The target was a DUF2018 family protein from Helicobacter, possibly just one domain of it: MSIDEKVDDELALEMSLEEMAMEVIDMLGVALYFAGAKKPHIEKLIELYSSQMDKFYELLPEDAAYGRDEMIEIIKSLKNDYPQFFHS

The starting binder was a nanobody: DVQLVESGGGLVHPGGSLRLSCAASGRYFSVFSIGWFRQAPGKDREFVAAISWGGRKTYYADSVQGRFTISRDNDKNSVYLQMNSLKPEDTAVYYCAALLGRPGSRLDGVAVYWGRGTQVTVSS

Computed backbone of the complex, before any changes:
Amino acid sequence: MSIDEKVDDELALEMSLEEMAMEVIDMLGVALYFAGAKKPHIEKLIELYSSQMDKFYELLPEDAAYGRDEMIEIIKSLKNDYPQFFHS
Amino acid sequence: DVQLVESGGGLVHPGGSLRLSCAASGRYFSVFSIGWFRQAPGKDREFVAAISWGGRKTYYADSVQGRFTISRDNDKNSVYLQMNSLKPEDTAVYYCAALLGRPGSRLDGVAVYWGRGTQVTVSS
């Protein structure tokens, strides 16, 4: 295998950063679905997530953690603030 | 896909002001924070400022703190960089970028989409 073929193969196997970002956004939609979000409202809830995250971090230090546990709490706060978009 | 279009660059004298604009569009553009980066000839691209989509958090590089202000206009889906007290060292191509990642100091997110850039030249 030539060097040019190795580079082409590696580039062909790499996911674009855009594709990865869209997969992350889609997984947020899946998480919302299992949290009880009504299907027609999932896209709206994805859009609201950024504002809800801002609200969640408003009073926290700049170096506060952001991971799975925090994402769960942000989704819970979406349910509390927008109960009309979730199944009871 | 998010699309970003910068405008407002130009030639200005030292001490002058410019306002850069970044118009964002596309599916899920509201999920991304918007940041400004700049690159001078022969130098690495560096962070300038960022604002969360919700608008509650703003971040600035030390070199521009107090001189530059980032803001957003919800009606136009645009982010602005007001640059005051410009210096020759501010000369660069300025890029806006859509960032995905955690909120925090200096915006630890990943730049996913980039604009084409707008030239800012500060010269007498």
């Amino acid at each position: 295998m030539s060097i040019d073929e190795k580079v082409d193969d590696e580039l062909a196997l790499e996911m674009s950063l855009e594709e990865m970002a869209m997969e992350v956004i889609d997984m947020l939609g899946v998480a919302l679905y299992f949290a009880g979000a009504k299907k027609p409202h999932i896209e709206k809830l994805i859009e609201l997530y950024s504002s809800q995250m801002d609200k969640f971090y408003e009073l926290l230090p700049e170096d506060a953690a952001y991971g799975r546990d925090e994402m769960i709490e942000i989704i819970k706060s979406l349910k509390n603030d927008y109960p009309q978009f979730f199944h009871s | 896909d998010v699309q970003l279009v910068e405008s407002g660059g130009g030639l200005v004298h030292p001490g002058g002001s410019l306002r850069l604009s970044c118009a964002a569009s596309g599916r899920y553009f509201s999920v991304f924070s918007i940041g400004w980066f700049r690159q001078a000839p022969g130098k690495d691209r560096e962070f300038v400022a960022a604002i969360s989509w919700g608008g509650r958090k703003t971040y600035y590089a030390d070199s521009v703190q107090g001189r530059f202000t980032i803001s957003r206009d919800n009606d136009k889906n645009s982010v602005y960089l007001q640059m005051n007290s410009l210096k020759p060292e501010d000369t660069a191509v300025y890029y806006c970028a859509a960032l995905l990642g955690r909120p925090g100091s200096r915006l630890d997110g990943v730049a996913v989409y980039w604009g084409r850039g707008t030239q800012v030249t500060v010269s007498s």

Residues are numbered sequentially along each chain, without an antibody numbering scheme. All structures and outcomes here were computed, reflecting predicted interface quality with no experiment behind them.

The site was mostly helical, with a hydrophobic patch among acidic residues. Binder Tyr28, Val31 and Phe32 in CDR1, together with Leu100 in CDR3, covered the patch formed by target Ala21, Met22, Val24, Ile25 and Ile46. In CDR2, binder Ser52 and Gly54 hydrogen-bonded to target Asp54. Salt bridges joined binder Arg27 to target Glu43 and binder Arg56 to target Glu58. Each mutant was made from the running best, initially this starting design, and compared with it.

## Mutant 1: Gly54Ala, Arg56Leu, Leu100Ala, Ala111Ser

Gly54Ala and Arg56Leu in CDR2, combined with Leu100Ala and Ala111Ser in CDR3, greatly decreased predicted affinity. The mutant could not be placed reliably on the target. Leucine could not replace Arg56's salt bridge to target Glu58, and alanine offered less surface than Leu100 to target Ala21 and Val24. Either loss may have mattered, but the effects of the four changes could not be separated.

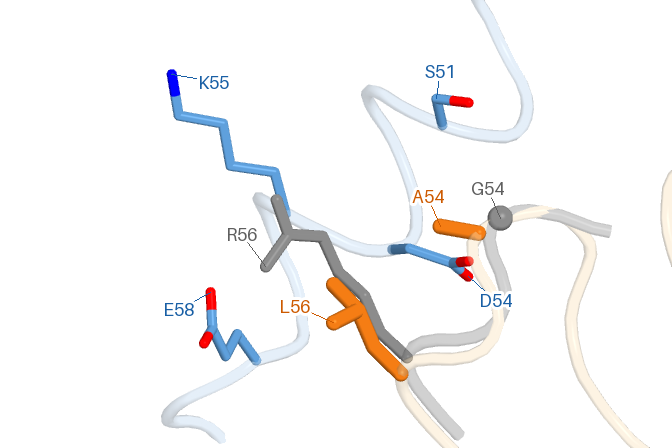
Arg56Leu and Gly54Ala laid onto the earlier pose, with old side chains gray, new ones orange, and target Ser51, Asp54, Lys55 and Glu58 blue. Here and below, any dashes link polar atoms that lie close in one sampled model; some don't hold up in repeat predictions, and the text doesn't count them.

## Mutant 2: Phe32Ala

With Phe32Ala in CDR1, predicted affinity decreased sharply. The phenylalanine ring had rested against target Met22 and Ile25, and without it no dependable binding arrangement emerged. A methyl group was probably too small to cover this hydrophobic surface.

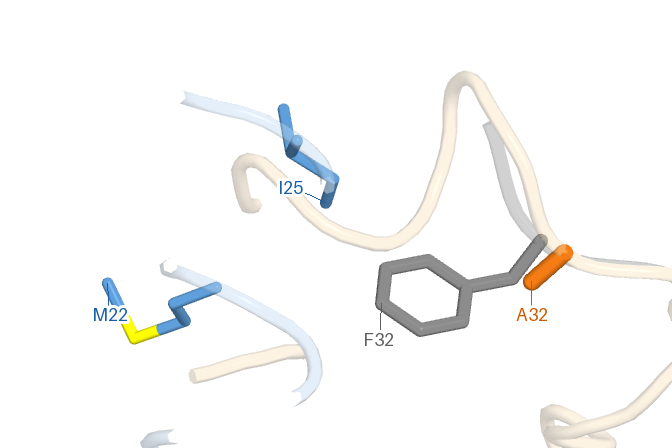
Phe32Ala beside target Met22 and Ile25.

## Mutant 3: Gly54Asp

The CDR2 change Gly54Asp decreased predicted affinity. The glycine backbone had hydrogen-bonded to target Asp54, whereas the mutant's placement was uncertain. Repulsion between the two aspartates was plausible, as was the loss of a loop shape that glycine adopts easily.

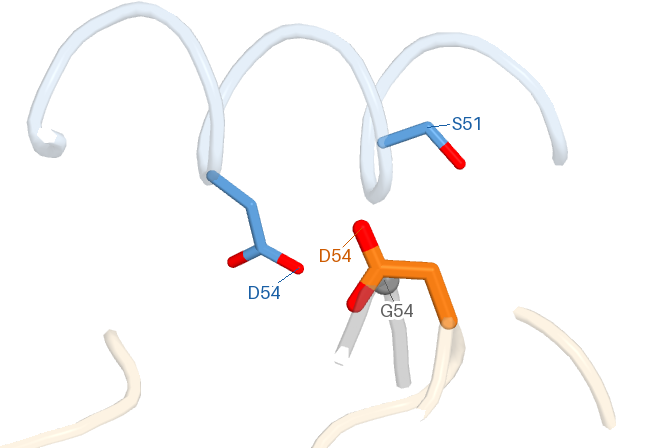
Gly54Asp with target Ser51 and Asp54.

## Mutant 4: Pro103Ala

Pro103Ala in CDR3 left predicted affinity about the same, and the starting design remained the running best. Proline had nestled against target Met53, Tyr57 and Tyr66, while alanine made no consistent contact. A residue can evidently look well packed without being essential to the prediction.

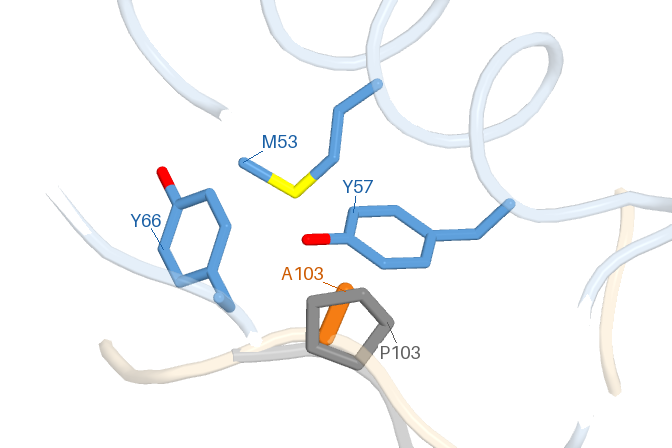
Pro103Ala with target Met53, Tyr57 and Tyr66.

## Mutant 5: Leu100Phe

Leu100Phe in CDR3 increased predicted affinity, and this mutant became the running best. Phenylalanine kept leucine's contacts with target Ala21 and Val24 and also reached Ile25. The larger ring probably covered more of the hydrophobic patch, shielding it from water.

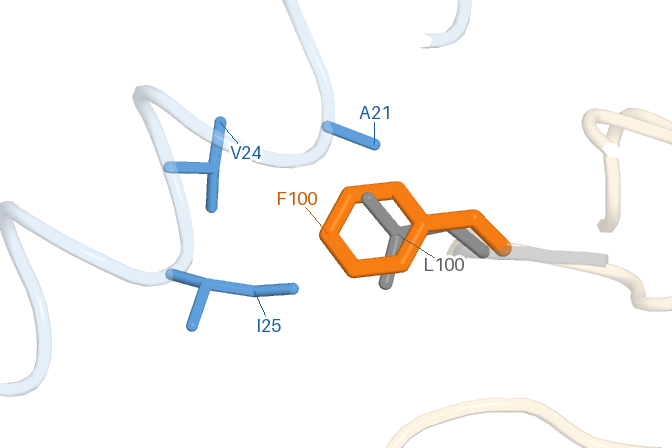
Leu100Phe beside target Ala21, Val24 and Ile25.

## Mutant 6: Tyr59Asn

After Tyr59Asn in CDR2, predicted affinity was essentially unchanged, and the change was not kept. Neither side chain consistently touched the target, which likely explained the tolerance. Binder Arg102 lost its packing against target Tyr66 at no apparent cost.

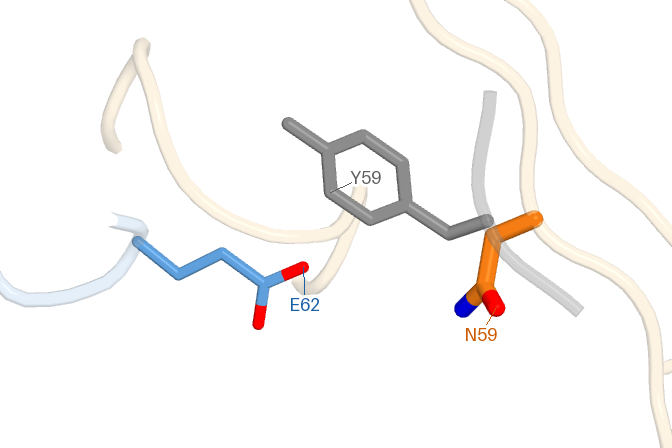
Tyr59Asn with target Glu62.

## Mutant 7: Tyr28Phe, Val31Ile, Pro103Ile, Leu107Pro

Combining Tyr28Phe and Val31Ile in CDR1 with Pro103Ile and Leu107Pro in CDR3 decreased predicted affinity. Binder Phe28 preserved the tyrosine's packing, and position 107 stayed out of contact. Binder Ile31 still met target Ile25 but lost valine's contact with Ile46 and backbone hydrogen bond to Ser50, while binder Ile103 gave up proline's packing. No single change could be blamed from this mutant alone.

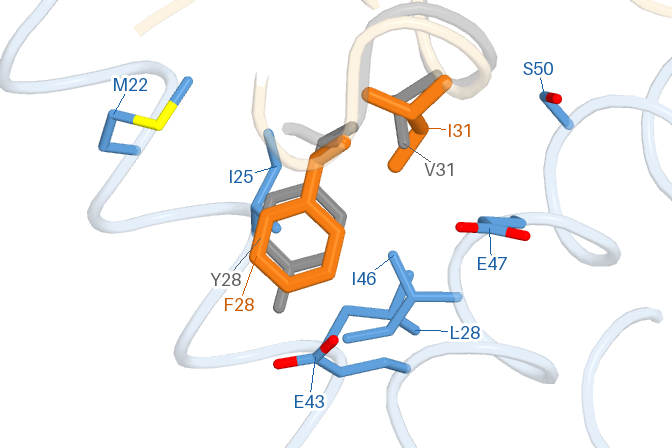
Tyr28Phe and Val31Ile with target residues including Ile25, Glu43, Ile46 and Ser50.

## Mutant 8: Ser30Asp

Ser30Asp in CDR1 brought a decrease in predicted affinity. Serine had made a backbone hydrogen bond to target Ser50; aspartate instead lay against target Glu47. Trading a hydrogen bond for two neighbouring negative charges was the likely cost.

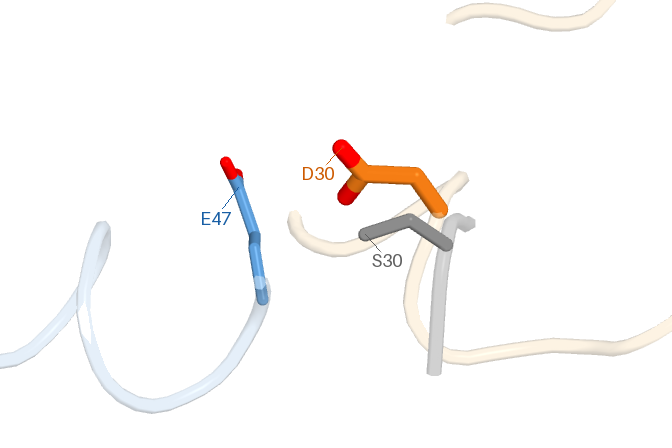
Ser30Asp beside target Glu47.

## Mutant 9: Gly54Arg

When Gly54Arg was introduced into CDR2, predicted affinity decreased. Arginine packed against target Ser51 and hydrogen-bonded to it, but the backbone bond to target Asp54 disappeared. Since both an acidic and a basic replacement had fared worse, glycine's small size or backbone freedom probably mattered more than charge.

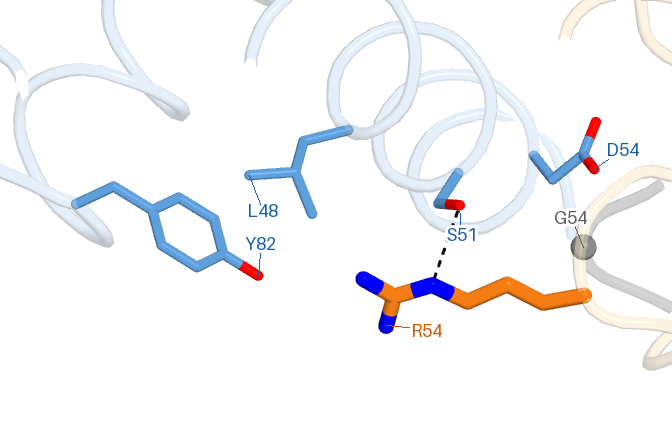
Gly54Arg with target Leu48, Ser51, Asp54 and Tyr82.

## Mutant 10: Trp53Gln

With Trp53Gln in CDR2, predicted affinity increased, and the change joined Leu100Phe in the running best. Tryptophan had only grazed target Asp54, whereas glutamine settled against target Met53. The backbones of binder Gly55 and Arg56 also gained hydrogen bonds to target Asp54. Removing the bulky ring may have let the loop fit around that carboxylate, outweighing some packing lost by binder Phe32 and Val112.

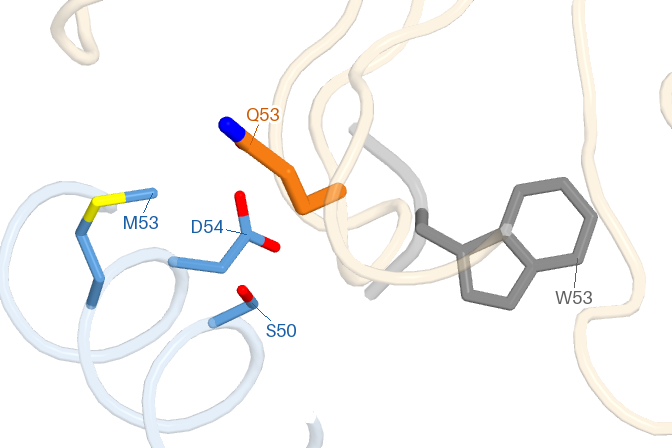
Trp53Gln with target Ser50, Met53 and Asp54.

## Mutant 11: Phe32Tyr

Phe32Tyr in CDR1 made no appreciable difference to predicted affinity, so the running best stood. Phenylalanine had packed against target Met22. Tyrosine only brushed target Ala21 and Ile25, while binder Tyr28 picked up a contact with Met22. Set beside Phe32Ala, this suggested that either aromatic ring supplied enough bulk.

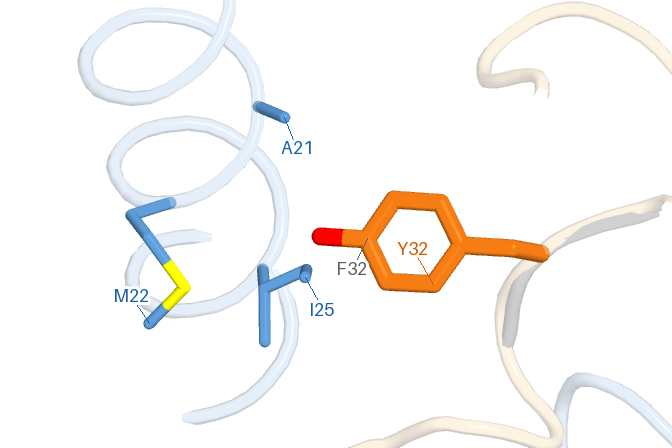
Phe32Tyr beside target Ala21, Met22 and Ile25.

## Mutant 12: Gly55Asn

Gly55Asn in CDR2 decreased predicted affinity. Glycine's backbone hydrogen bond to target Asp54 gave way to a glancing contact, and binder Gln53 no longer rested on target Met53. The larger side chain seemed to disturb the seating of the loop.

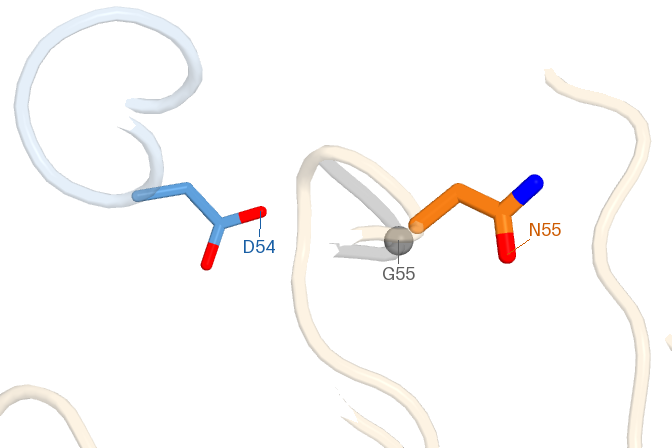
Gly55Asn beside target Asp54.

## Mutant 13: Gly55Ala

With Gly55Ala at the same position, predicted affinity held about level, and the running best was retained. Unlike asparagine, alanine preserved the backbone hydrogen bond to target Asp54. There was apparently room for a methyl group here.

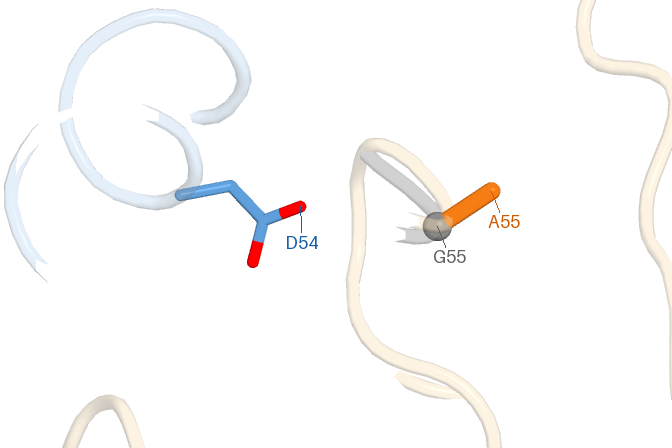
Gly55Ala beside target Asp54.

## Mutant 14: Gly104Thr

Gly104Thr in CDR3 left predicted affinity much as it was and did not replace the running best. Glycine had scarcely reached target Glu62. Threonine packed against target Tyr57 and Glu62 and hydrogen-bonded to the latter's backbone. The contacts did not explain why these additions brought no benefit.

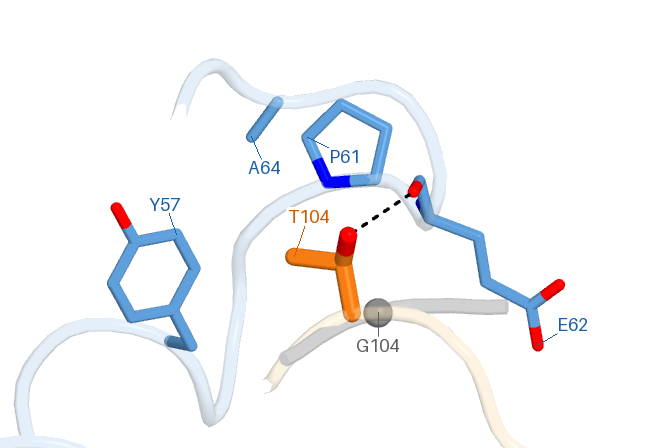
Gly104Thr with target Tyr57, Pro61, Glu62 and Ala64.

## Mutant 15: Ser52Ala, Gln53Arg, Gly54Tyr, Gly55Tyr

Rewriting CDR2 with Ser52Ala, Gln53Arg, Gly54Tyr and Gly55Tyr decreased predicted affinity. The new tyrosines found packing against target Ser51, Lys55 and Glu58. However, binder positions 52, 54, 55 and 56 lost their hydrogen bonds to target Asp54, and binder Arg53 lacked glutamine's contact with target Met53. The added surface probably could not compensate for dismantling that network.

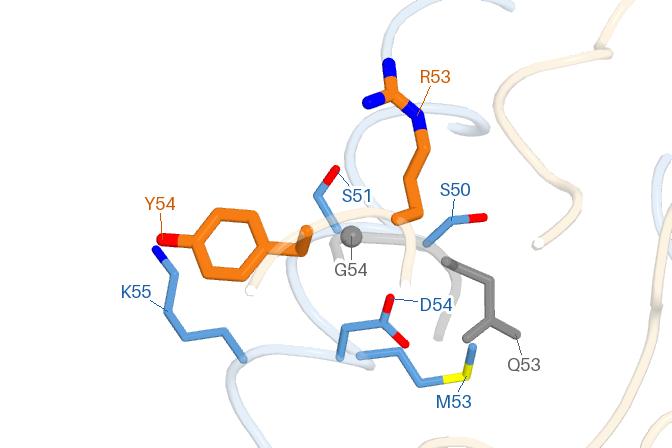
Gln53Arg and Gly54Tyr with target Ser50, Ser51, Met53, Asp54 and Lys55.

## Mutant 16: Val31Ile

Val31Ile, now tried alone in CDR1, caused a large decrease in predicted affinity. Valine touched target Ile25 in the running best, and isoleucine touched both Ile25 and Ile46, so the contacts offered no clear explanation. One possibility was that the space was too snug for even one more carbon.

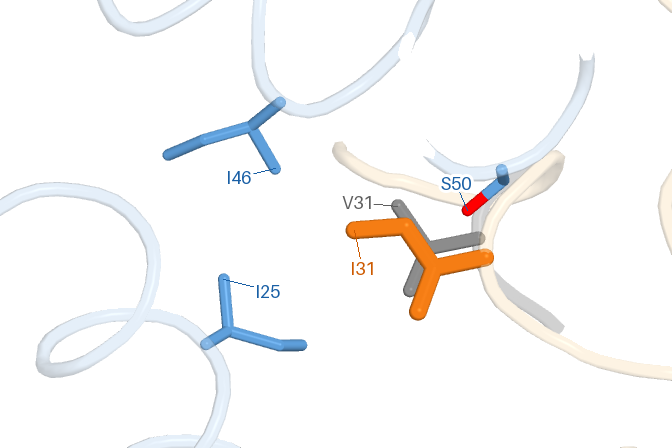
Val31Ile with target Ile25, Ile46 and Ser50.

## Mutant 17: Phe32Tyr, Gly55Ala, Gly104Thr, Arg106Lys

Together, Phe32Tyr, Gly55Ala, Gly104Thr and Arg106Lys increased predicted affinity, and all four entered the running best. Binder Tyr32 lightly touched the hydrophobic patch, Ala55 kept the backbone bond to target Asp54, and Thr104 packed against target Tyr57 and Glu62. In CDR3, Lys106 lost arginine's faint contact with target Glu62. Elsewhere, binder Lys57 gained a hydrogen bond to the backbone of target Tyr57, and binder Val112 regained contact with target Ala21.

The first three changes had each been neutral alone, and Arg106Lys was never isolated. The gain could therefore have come from that change or from the combination.

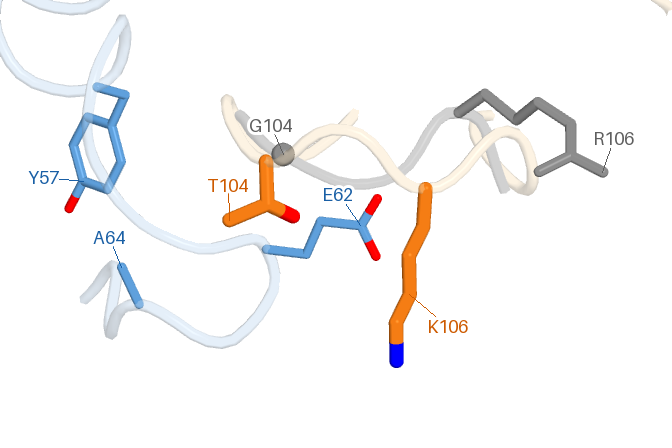
Gly104Thr and Arg106Lys with target Tyr57, Glu62 and Ala64.

## Mutant 18: Val31Tyr

After Val31Tyr in CDR1, predicted affinity decreased steeply. Tyrosine kept valine's contact with target Ile25 and reached target Leu28, but binder Tyr113 lost its hydrogen bond to target Glu18. As with isoleucine, extra bulk here may have hindered the fit of the wider interface.

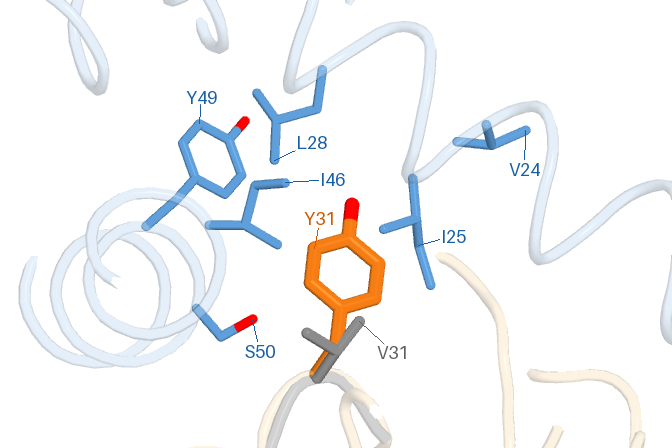
Val31Tyr with target Val24, Ile25, Leu28, Ile46, Tyr49 and Ser50.

## The overall best and its lessons

Mutant 17 was the overall best, with a large increase in predicted affinity over the start and a moderately confident modelled interface. It carried Phe32Tyr, Trp53Gln, Gly55Ala, Leu100Phe, Gly104Thr and Arg106Lys.

Its sequence was: DVQLVESGGGLVHPGGSLRLSCAASGRYFSVYSIGWFRQAPGKDREFVAAISQGARKTYYADSVQGRFTISRDNDKNSVYLQMNSLKPEDTAVYYCAALFGRPTSKLDGVAVYWGRGTQVTVSS

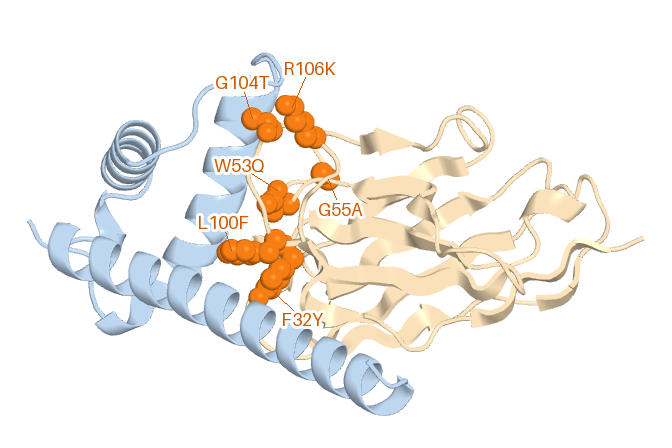
The whole final complex, with the target pale blue, the binder pale orange and side chains that differ from the start as orange spheres.

The predictions favored closely fitted hydrophobic cover over target Ala21, Met22, Val24 and Ile25. On the binder, that meant phenylalanine at 100, an aromatic ring at 32 and a compact valine at 31, with Tyr28 packing alongside.

Around target Asp54, they favored a CDR2 loop that offered hydrogen bonds from Ser52 and its backbone, with glutamine rather than tryptophan at binder position 53, glycine at 54, and glycine or alanine at 55. Binder Arg27 and Arg56 retained salt bridges to target Glu43 and Glu58, and binder Tyr113 hydrogen-bonded to target Glu18, although none of these was tested alone. Binder positions 59, 103 and 104 each tolerated a single substitution.

The predictions favored avoiding extra bulk at binder position 31, alanine at 32, an acid at 30 next to target Glu47, and CDR2 side chains that gained contacts of their own at the expense of hydrogen bonds to target Asp54.